Researcher: The target is the RQC P-site tRNA stabilizing factor from Acidobacteriota, with this sequence: MRLDLFLKASRLVLRRTVAQAMCDAGRVKVNGAVARSARSVQIGDEIALQRGERVLAVRILKVPTLRQTSRQEASTLYEILRSVETADESVI

The starting binder is an antibody Fv: VH: EVQLVESGGGLVQPGGSLRLSCATSGYTSNDDEMHWMRQAPGKGLEWVAGIELETGEKSYADSVKGRFTISVDKSKNTLYLQMNSLRAEDTAVYYCARDEFNYGDGDLSTIDVWGQGTLVTVSS VL: DIQMTQSPSSLSASVGDRVTITCRASQDIIKVLNWYQQKPGKAPKLLIYYANKLESGVPSRFSGSGSGTDYTLTISSLQPEDFATYYCQQDYNWPLTFGAGTKVEIK

Predicted structure:
Amino acid sequence: MRLDLFLKASRLVLRRTVAQAMCDAGRVKVNGAVARSARSVQIGDEIALQRGERVLAVRILKVPTLRQTSRQEASTLYEILRSVETADESVI
Amino acid sequence: EVQLVESGGGLVQPGGSLRLSCATSGYTSNDDEMHWMRQAPGKGLEWVAGIELETGEKSYADSVKGRFTISVDKSKNTLYLQMNSLRAEDTAVYYCARDEFNYGDGDLSTIDVWGQGTLVTVSS
Amino acid sequence: DIQMTQSPSSLSASVGDRVTITCRASQDIIKVLNWYQQKPGKAPKLLIYYANKLESGVPSRFSGSGSGTDYTLTISSLQPEDFATYYCQQDYNWPLTFGAGTKVEIK
Repeated sequence: MRLDLFLKASRLVLRRTVAQAMCDAGRVKVNGAVARSARSVQIGDEIALQRGERVLAVRILKVPTLRQTSRQEASTLYEILRSVETADESVI
Repeated sequence: EVQLVESGGGLVQPGGSLRLSCATSGYTSNDDEMHWMRQAPGKGLEWVAGIELETGEKSYADSVKGRFTISVDKSKNTLYLQMNSLRAEDTAVYYCARDEFNYGDGDLSTIDVWGQGTLVTVSS
Repeated sequence: DIQMTQSPSSLSASVGDRVTITCRASQDIIKVLNWYQQKPGKAPKLLIYYANKLESGVPSRFSGSGSGTDYTLTISSLQPEDFATYYCQQDYNWPLTFGAGTKVEIK
């Protein structure tokens, strides 16, 4: 599944347009590397998201087969590894 | 090529109702968003409402919340705006617009297609 | 809500002039910003999306730049068909919001 689709399906990002823009701005890393929106993701990948002053790092637990997911199902797609304020830190 | 055509505008009294339609010719993906925009005579552009086609999630400008309802009939490829409790300040040309999701690598979604507009006049 | 502050509100220019229009967002919108051209009685026409990407069929004299909160539309050499009103618009969050517009007039 494309990274931008996963970010939307998991509700880590609510609009796919914003998911694409975050990737283009270098605000999304997969396994420690800045990732393009079209990158394929799989179970076990680590995603780090920078949104303003916060970095959220998650591990993918499931990749959905349907693009549309319920709010409750969306939260089951990943586990949170860390959530930190990064006012003075670079993107993980 | 996608085209959007608005209809249903007209003259209406304050407190009245109208339903605007936006007929879509061509493809609309469930990844797209649809929006209503408006422009009062001699004024700038204002967003009125939006709907995400995949989820049906909707949002409204504060100025119309509780009075206007955005909806889509996917079987007819038609976007609607139900406008109730109309006021003089709702007088405007109303546009529908598509925020197209682009599938190309490195391409970004954008609001690329606008209709020609339909005039709504709210006057006694 | 994200406010878009556009300036100037109007300008007068001659054919061949370089024109610069600015737009400031009340928060970081990570370049999720469109520029439109509108002529009287017509729907807006997309010129620039994602702050700096030129829409297909738009002349290369149009360009966009900026990041964060500050964005600019530039017309490198104004043509007679470019006399219009220009709007910026953020597509980062709902409600979508527009700048107040810049009317470009013949000097």

What is the site like?

Modeller: It is largely helical, with basic residues such as K8, R15 and R16 beside an uncharged patch that includes T17, V18, Q20 and A21. Every structure and binding outcome here is a computational prediction, not a measurement. Numbering is sequential along each chain; antibody residues carry VH or VL, and unprefixed residues belong to the target.

Researcher: With the starting design as the baseline, would VH T55S with VL Y92M tighten or loosen the grip on the target?

Modeller: Neither, by prediction, so the baseline stays. VL M92 keeps the tyrosine's backbone hydrogen bond to R15 and its packing against V18, suggesting the ring is dispensable. VH 55 only grazes Q68 as either threonine or serine.

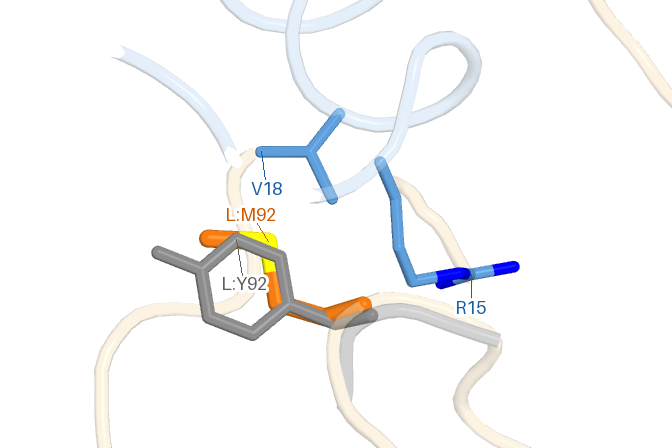
VL Y92M beside R15 and V18, with the old side chain gray, the new one orange and target residues blue. In every panel, a dashed line is a polar contact in that particular model; the description keeps to bonds found in a majority of the models.

Researcher: Are VH E33Y and VH D105Y tolerated without loss of affinity?

Modeller: No, predicted affinity is lost. In the baseline, VH E33 forms a salt bridge with R15, and VH D105 with R36. The variant cannot be placed reliably, but tyrosine lacks the charge for either pairing, which probably explains the loss.

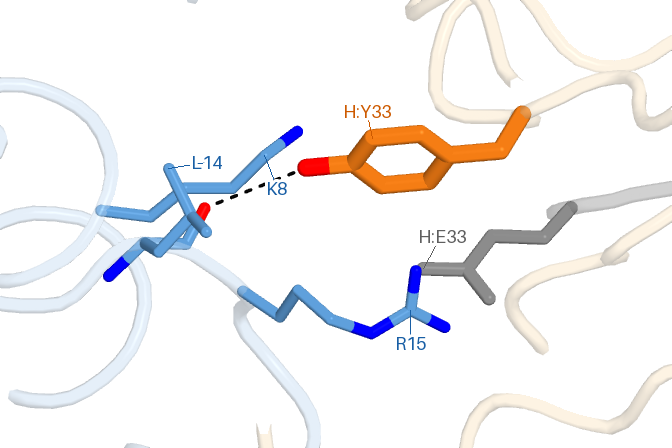
VH E33Y with target K8, L14 and R15.

Researcher: Does binding get worse or better with VH E52N and VH E54N?

Modeller: Far worse, the predictions say. Both sit in CDR-H2, where VH E52 pairs with K8 and VH E54 brushes R67 and Q68. No dependable pose emerges, though neutral amides plausibly suit this basic surface less well than acids.

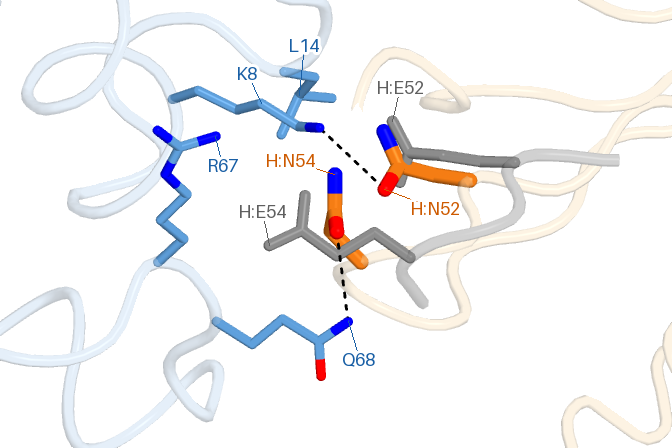
VH E52N and VH E54N with target K8, L14, R67 and Q68.

Researcher: Would VH L108H with VL V32L be a gain or a loss for binding?

Modeller: A predicted gain, and this becomes the baseline. In CDR-H3, VH L108 rested against Q20; histidine instead lies against D24 and hydrogen-bonds to it, while VL Y50 loses its hold there. VH D107 gains a backbone hydrogen bond to Q20. In CDR-L1, VL V32 hardly reached T17 and A21, whereas the longer leucine fits against both and V18. Either the polar pairing or the fuller packing could be responsible.

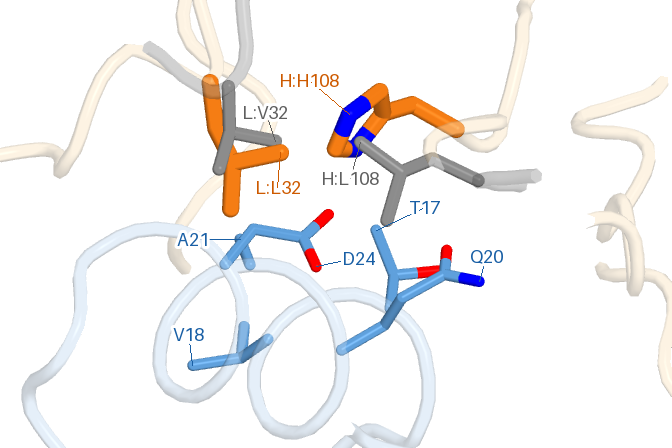
VH L108H and VL V32L with target T17, V18, Q20, A21 and D24.

Researcher: Would VH F101Q with VH D107Y tighten or loosen that grip?

Modeller: Loosen it, as modelled. VH F101 covers R16, T17 and Q20, while glutamine merely skims T17. Tyrosine at VH 107 loses the backbone bond to Q20, and the hydrogen bonds from VH N102 to Q20 and VH H108 to D24 also disappear, suggesting that CDR-H3 sits less well overall.

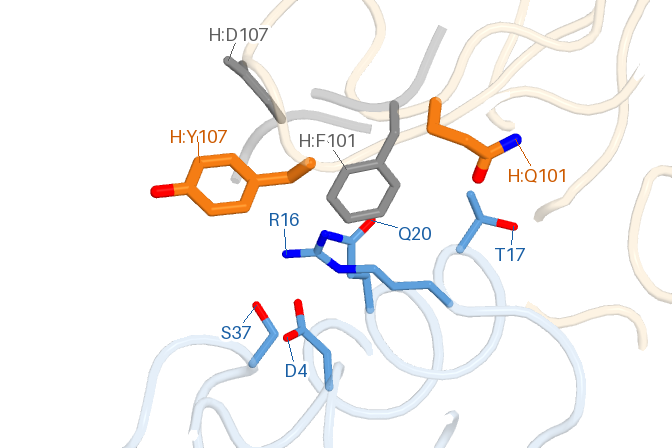
VH F101Q and VH D107Y with target R16, T17, Q20 and S37.

Researcher: Can the baseline take VH D31E and VH D105E without losing affinity?

Modeller: Yes, with predicted affinity about unchanged, so neither is adopted. VH E31 keeps the salt bridges to R16 and R67, and VH E105 turns a marginal contact with R36 into a salt bridge. Some packing is lost elsewhere, including VL L32 against T17, which may offset the longer acid's reach.

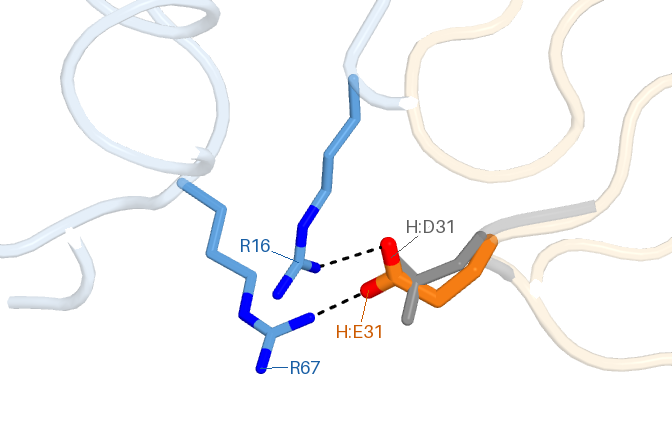
VH D31E with target R16 and R67.

Researcher: Is binding worse or better with VH S109Q and VL L32F?

Modeller: It is expected to be far worse. VH S109 hydrogen-bonds to T17, and VL L32 nestles against T17, V18 and A21. Both replacements are larger and may crowd this patch, but the variant's pose is too uncertain to show that.

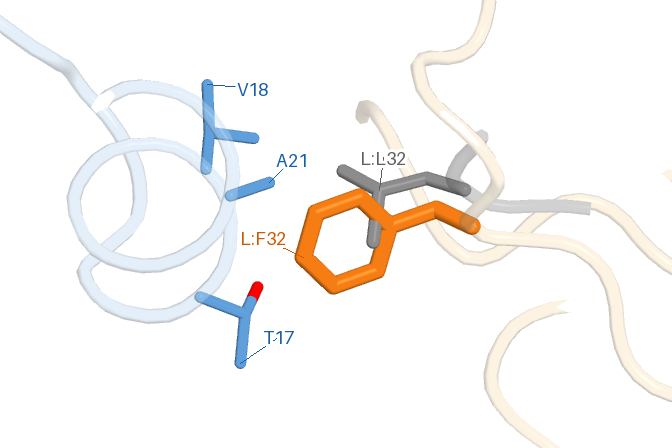
VL L32F with target T17, V18 and A21.

Researcher: Would VH D105S with the reversion VH H108L be a gain or a loss?

Modeller: A computed loss. VH L108 returns to Q20, VL Y50 recovers D24, and VH D107 loses its backbone bond to Q20. Serine at VH 105 gives up a faint contact with R36. This hints that histidine contributed to the earlier gain, although removing the acid may also cost something.

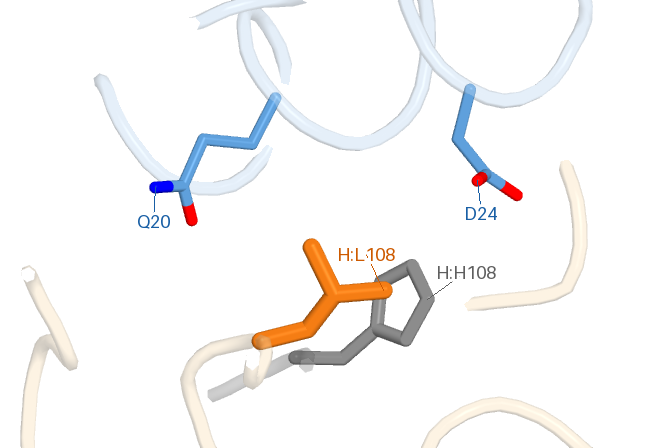
VH H108L with target Q20 and D24.

Researcher: Would VH E54D and VH D107E make the grip tighter or looser?

Modeller: Tighter, by prediction, and both join the baseline. VH D54 keeps the backbone hydrogen bond to Q68 and trades packing there for a salt bridge with K8, so the shorter acid seems to place its charge better. VH E107 retains the backbone bond to Q20, and VH D105 gains contact with A38. The two substitutions' contributions cannot be separated.

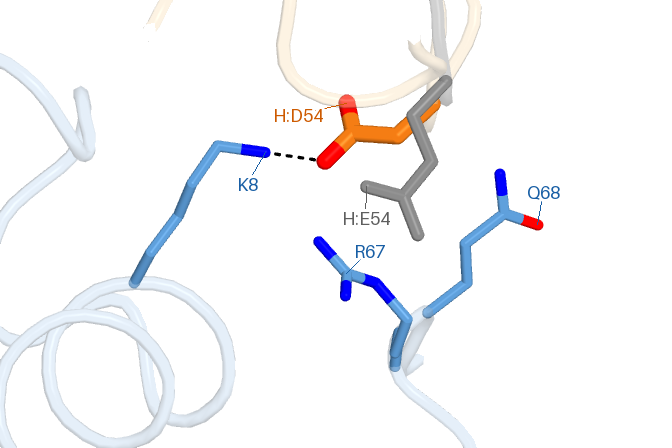
VH E54D with target K8, R67 and Q68.

Researcher: Are VH E52D and VH T55D tolerated without loss of affinity?

Modeller: Yes, and predicted affinity even improves, making this the baseline. VH D52 preserves the salt bridge with K8. VH D55 lightly touches K8 and Q68, as threonine did, and now R11 too. The contacts do not clearly explain the gain; extra negative charge near basic residues is one possibility.

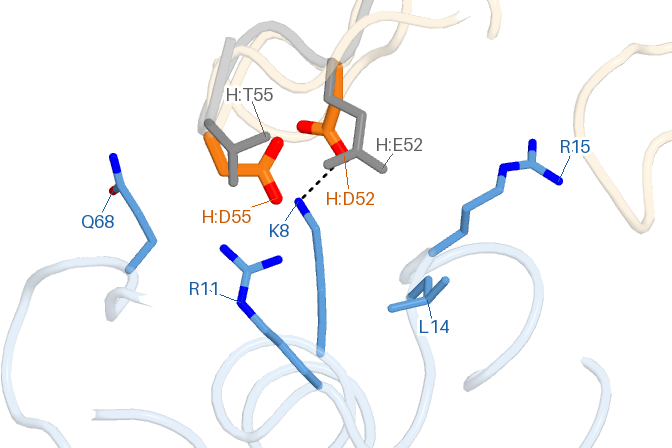
VH E52D and VH T55D with target K8, R11, R15 and Q68.

Researcher: Does binding get worse or better with VH F101D and VL W94L?

Modeller: Worse, according to the prediction. VL L94 still lies against R15, as tryptophan did, but VH D101 scarcely reaches R16 and Q20. The salt bridge from VH D31 to R16 and the bond from VH E107 to Q20 also go. Even beside an arginine, an acid seems a poor exchange for the ring's broad surface.

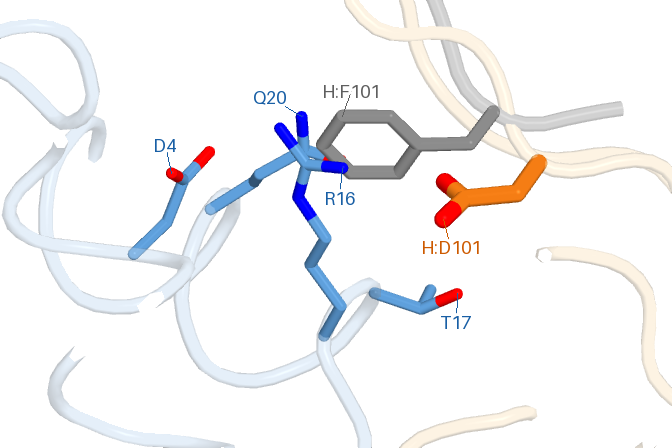
VH F101D with target D4, R16, T17 and Q20.

Researcher: Would VH D54T with VL N93H be a gain or a loss?

Modeller: A loss in modelled binding. VH T54 touches K8 but cannot form a salt bridge, and the backbone bond to Q68 passes to VH D55. VL 93 stays at the fringe of R15 either way, so the missing charge is the likelier cause.

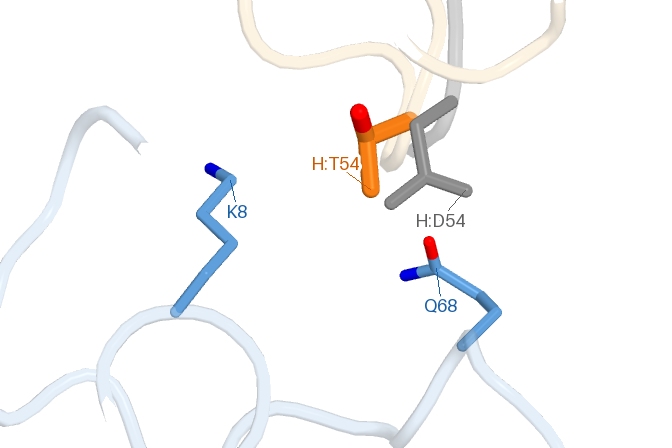
VH D54T with target K8 and Q68.

Researcher: Would VH G104F with VH S109L tighten or loosen the grip?

Modeller: It is predicted to loosen greatly. VH L109 still meets T17 but has no hydroxyl for serine's hydrogen bond, and VH E107 loses its bond to Q20. VH G104 brushed Q20, whereas phenylalanine finds no lasting contact. Replacing glycine may also restrict the loop's shape.

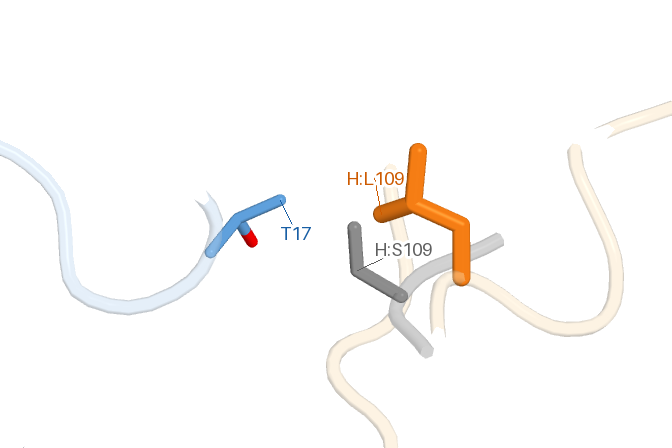
VH S109L with target T17.

Researcher: Is affinity preserved with VH F101Y and VL I30D?

Modeller: No, the predicted loss is large, and there is no trustworthy pose. VL I30 lay against A21 and M22, a nonpolar spot where a charge is probably costly. Tyrosine adds a hydroxyl to the ring covering R16, T17 and Q20, but this pair cannot tell us whether that alone does harm.

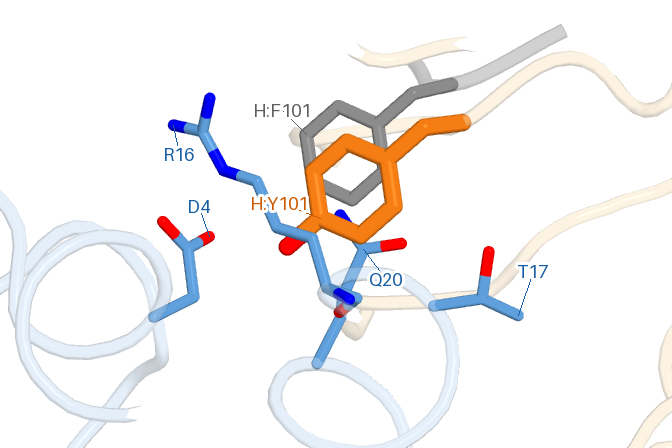
VH F101Y laid onto the baseline's pose, with target D4, R16, T17 and Q20.

Researcher: Is binding worse or better with VH E57Q and VL N93Q?

Modeller: Most likely neither, as computed, and the baseline stays. VH E57 bridges to R11 and R71, while glutamine only grazes R11. VL 93 remains marginal to R15. Those salt bridges apparently add little, perhaps because water competes for the charges.

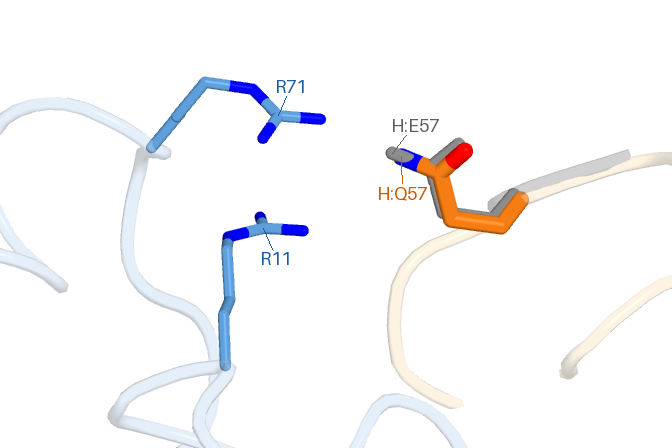
VH E57Q with target R11 and R71.

Researcher: Would VH F101N with VH D105W be a gain or a loss?

Modeller: A large predicted loss. Asparagine reduces the ring's packing to a glancing contact with R16. VH D105 pairs with R36 in this baseline, while tryptophan makes no stable contact. Losing packing and a charge pair together probably explains the drop.

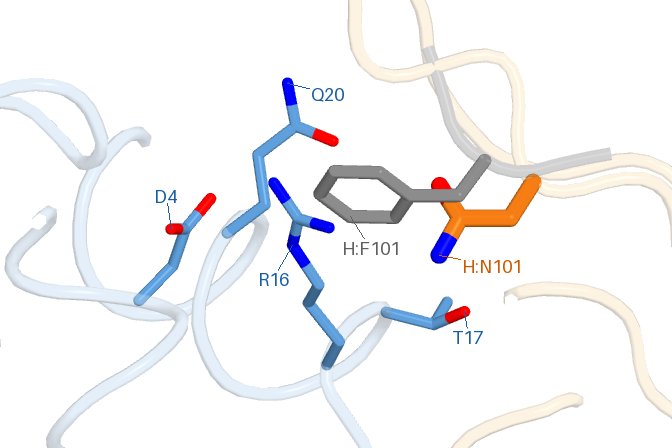
VH F101N with target D4, R16, T17 and Q20.

Researcher: Would VH Y103A with VH H108Y tighten or loosen the grip?

Modeller: Neither is expected, so the baseline is kept. VH A103 loses tyrosine's packing against R16 but keeps the backbone hydrogen bond to R2. VH Y108 reproduces histidine's packing and hydrogen bond with D24, suggesting that either polar ring can serve.

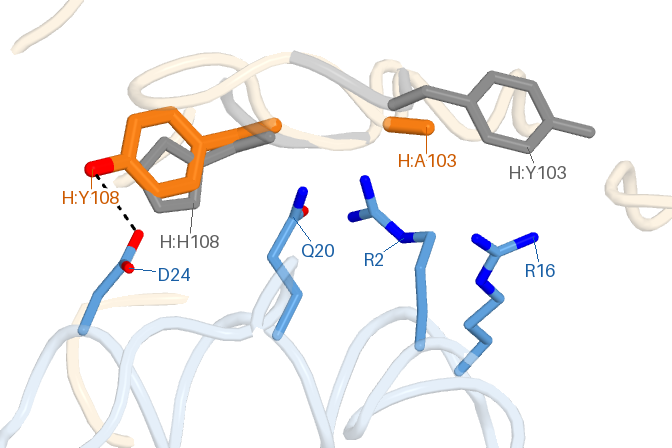
VH Y103A and VH H108Y with target R2, R16, Q20 and D24.

Researcher: Are VH D105E and VH S109L tolerated without loss of affinity?

Modeller: No, computed affinity falls. VH E105 keeps the salt bridge to R36, but VH L109 loses the hydrogen bond and most contact with T17. VL L32 also slips off T17, and VH E107 loses its bond to Q20. Since VH D105E was tolerated in an earlier pair, suspicion falls on the leucine.

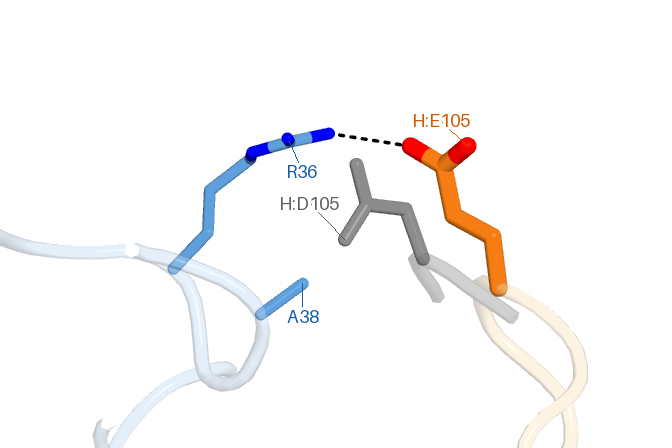
VH D105E with target R36 and A38.

Researcher: Which design is best overall?

Modeller: The one carrying VH E52D, VH E54D, VH T55D, VH D107E, VH L108H and VL V32L. It is predicted to bind far better than the start, with moderate confidence in its interface. Its sequence is: VH: EVQLVESGGGLVQPGGSLRLSCATSGYTSNDDEMHWMRQAPGKGLEWVAGIDLDDGEKSYADSVKGRFTISVDKSKNTLYLQMNSLRAEDTAVYYCARDEFNYGDGEHSTIDVWGQGTLVTVSS VL: DIQMTQSPSSLSASVGDRVTITCRASQDIIKLLNWYQQKPGKAPKLLIYYANKLESGVPSRFSGSGSGTDYTLTISSLQPEDFATYYCQQDYNWPLTFGAGTKVEIK

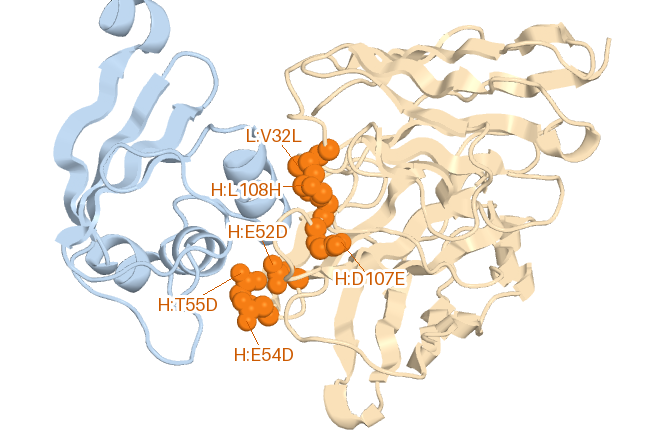
The final complex, with the target pale blue, the binder pale orange and side chains that differ from the start as orange spheres.

Researcher: What does this target want from a binder?

Modeller: The predictions favor acids facing its basic residues, notably aspartates at VH 52, VH 54 and VH 55 near K8. VH E33, VH D99 and VL D91 pair with R15, VH D31 with R16, and an acid at VH 105 with R36. Along the neighbouring helix, they favor phenylalanine at VH 101, a small hydrogen-bonding serine at VH 109, aliphatic side chains at VL 30 and VL 32, and a polar ring at VH 108 for D24.

Because substitutions came in pairs, these preferences are inferences. They argue against removing the acids near K8 and R15, putting smaller polar residues at VH 101, crowding T17, or placing a charge against A21 and M22.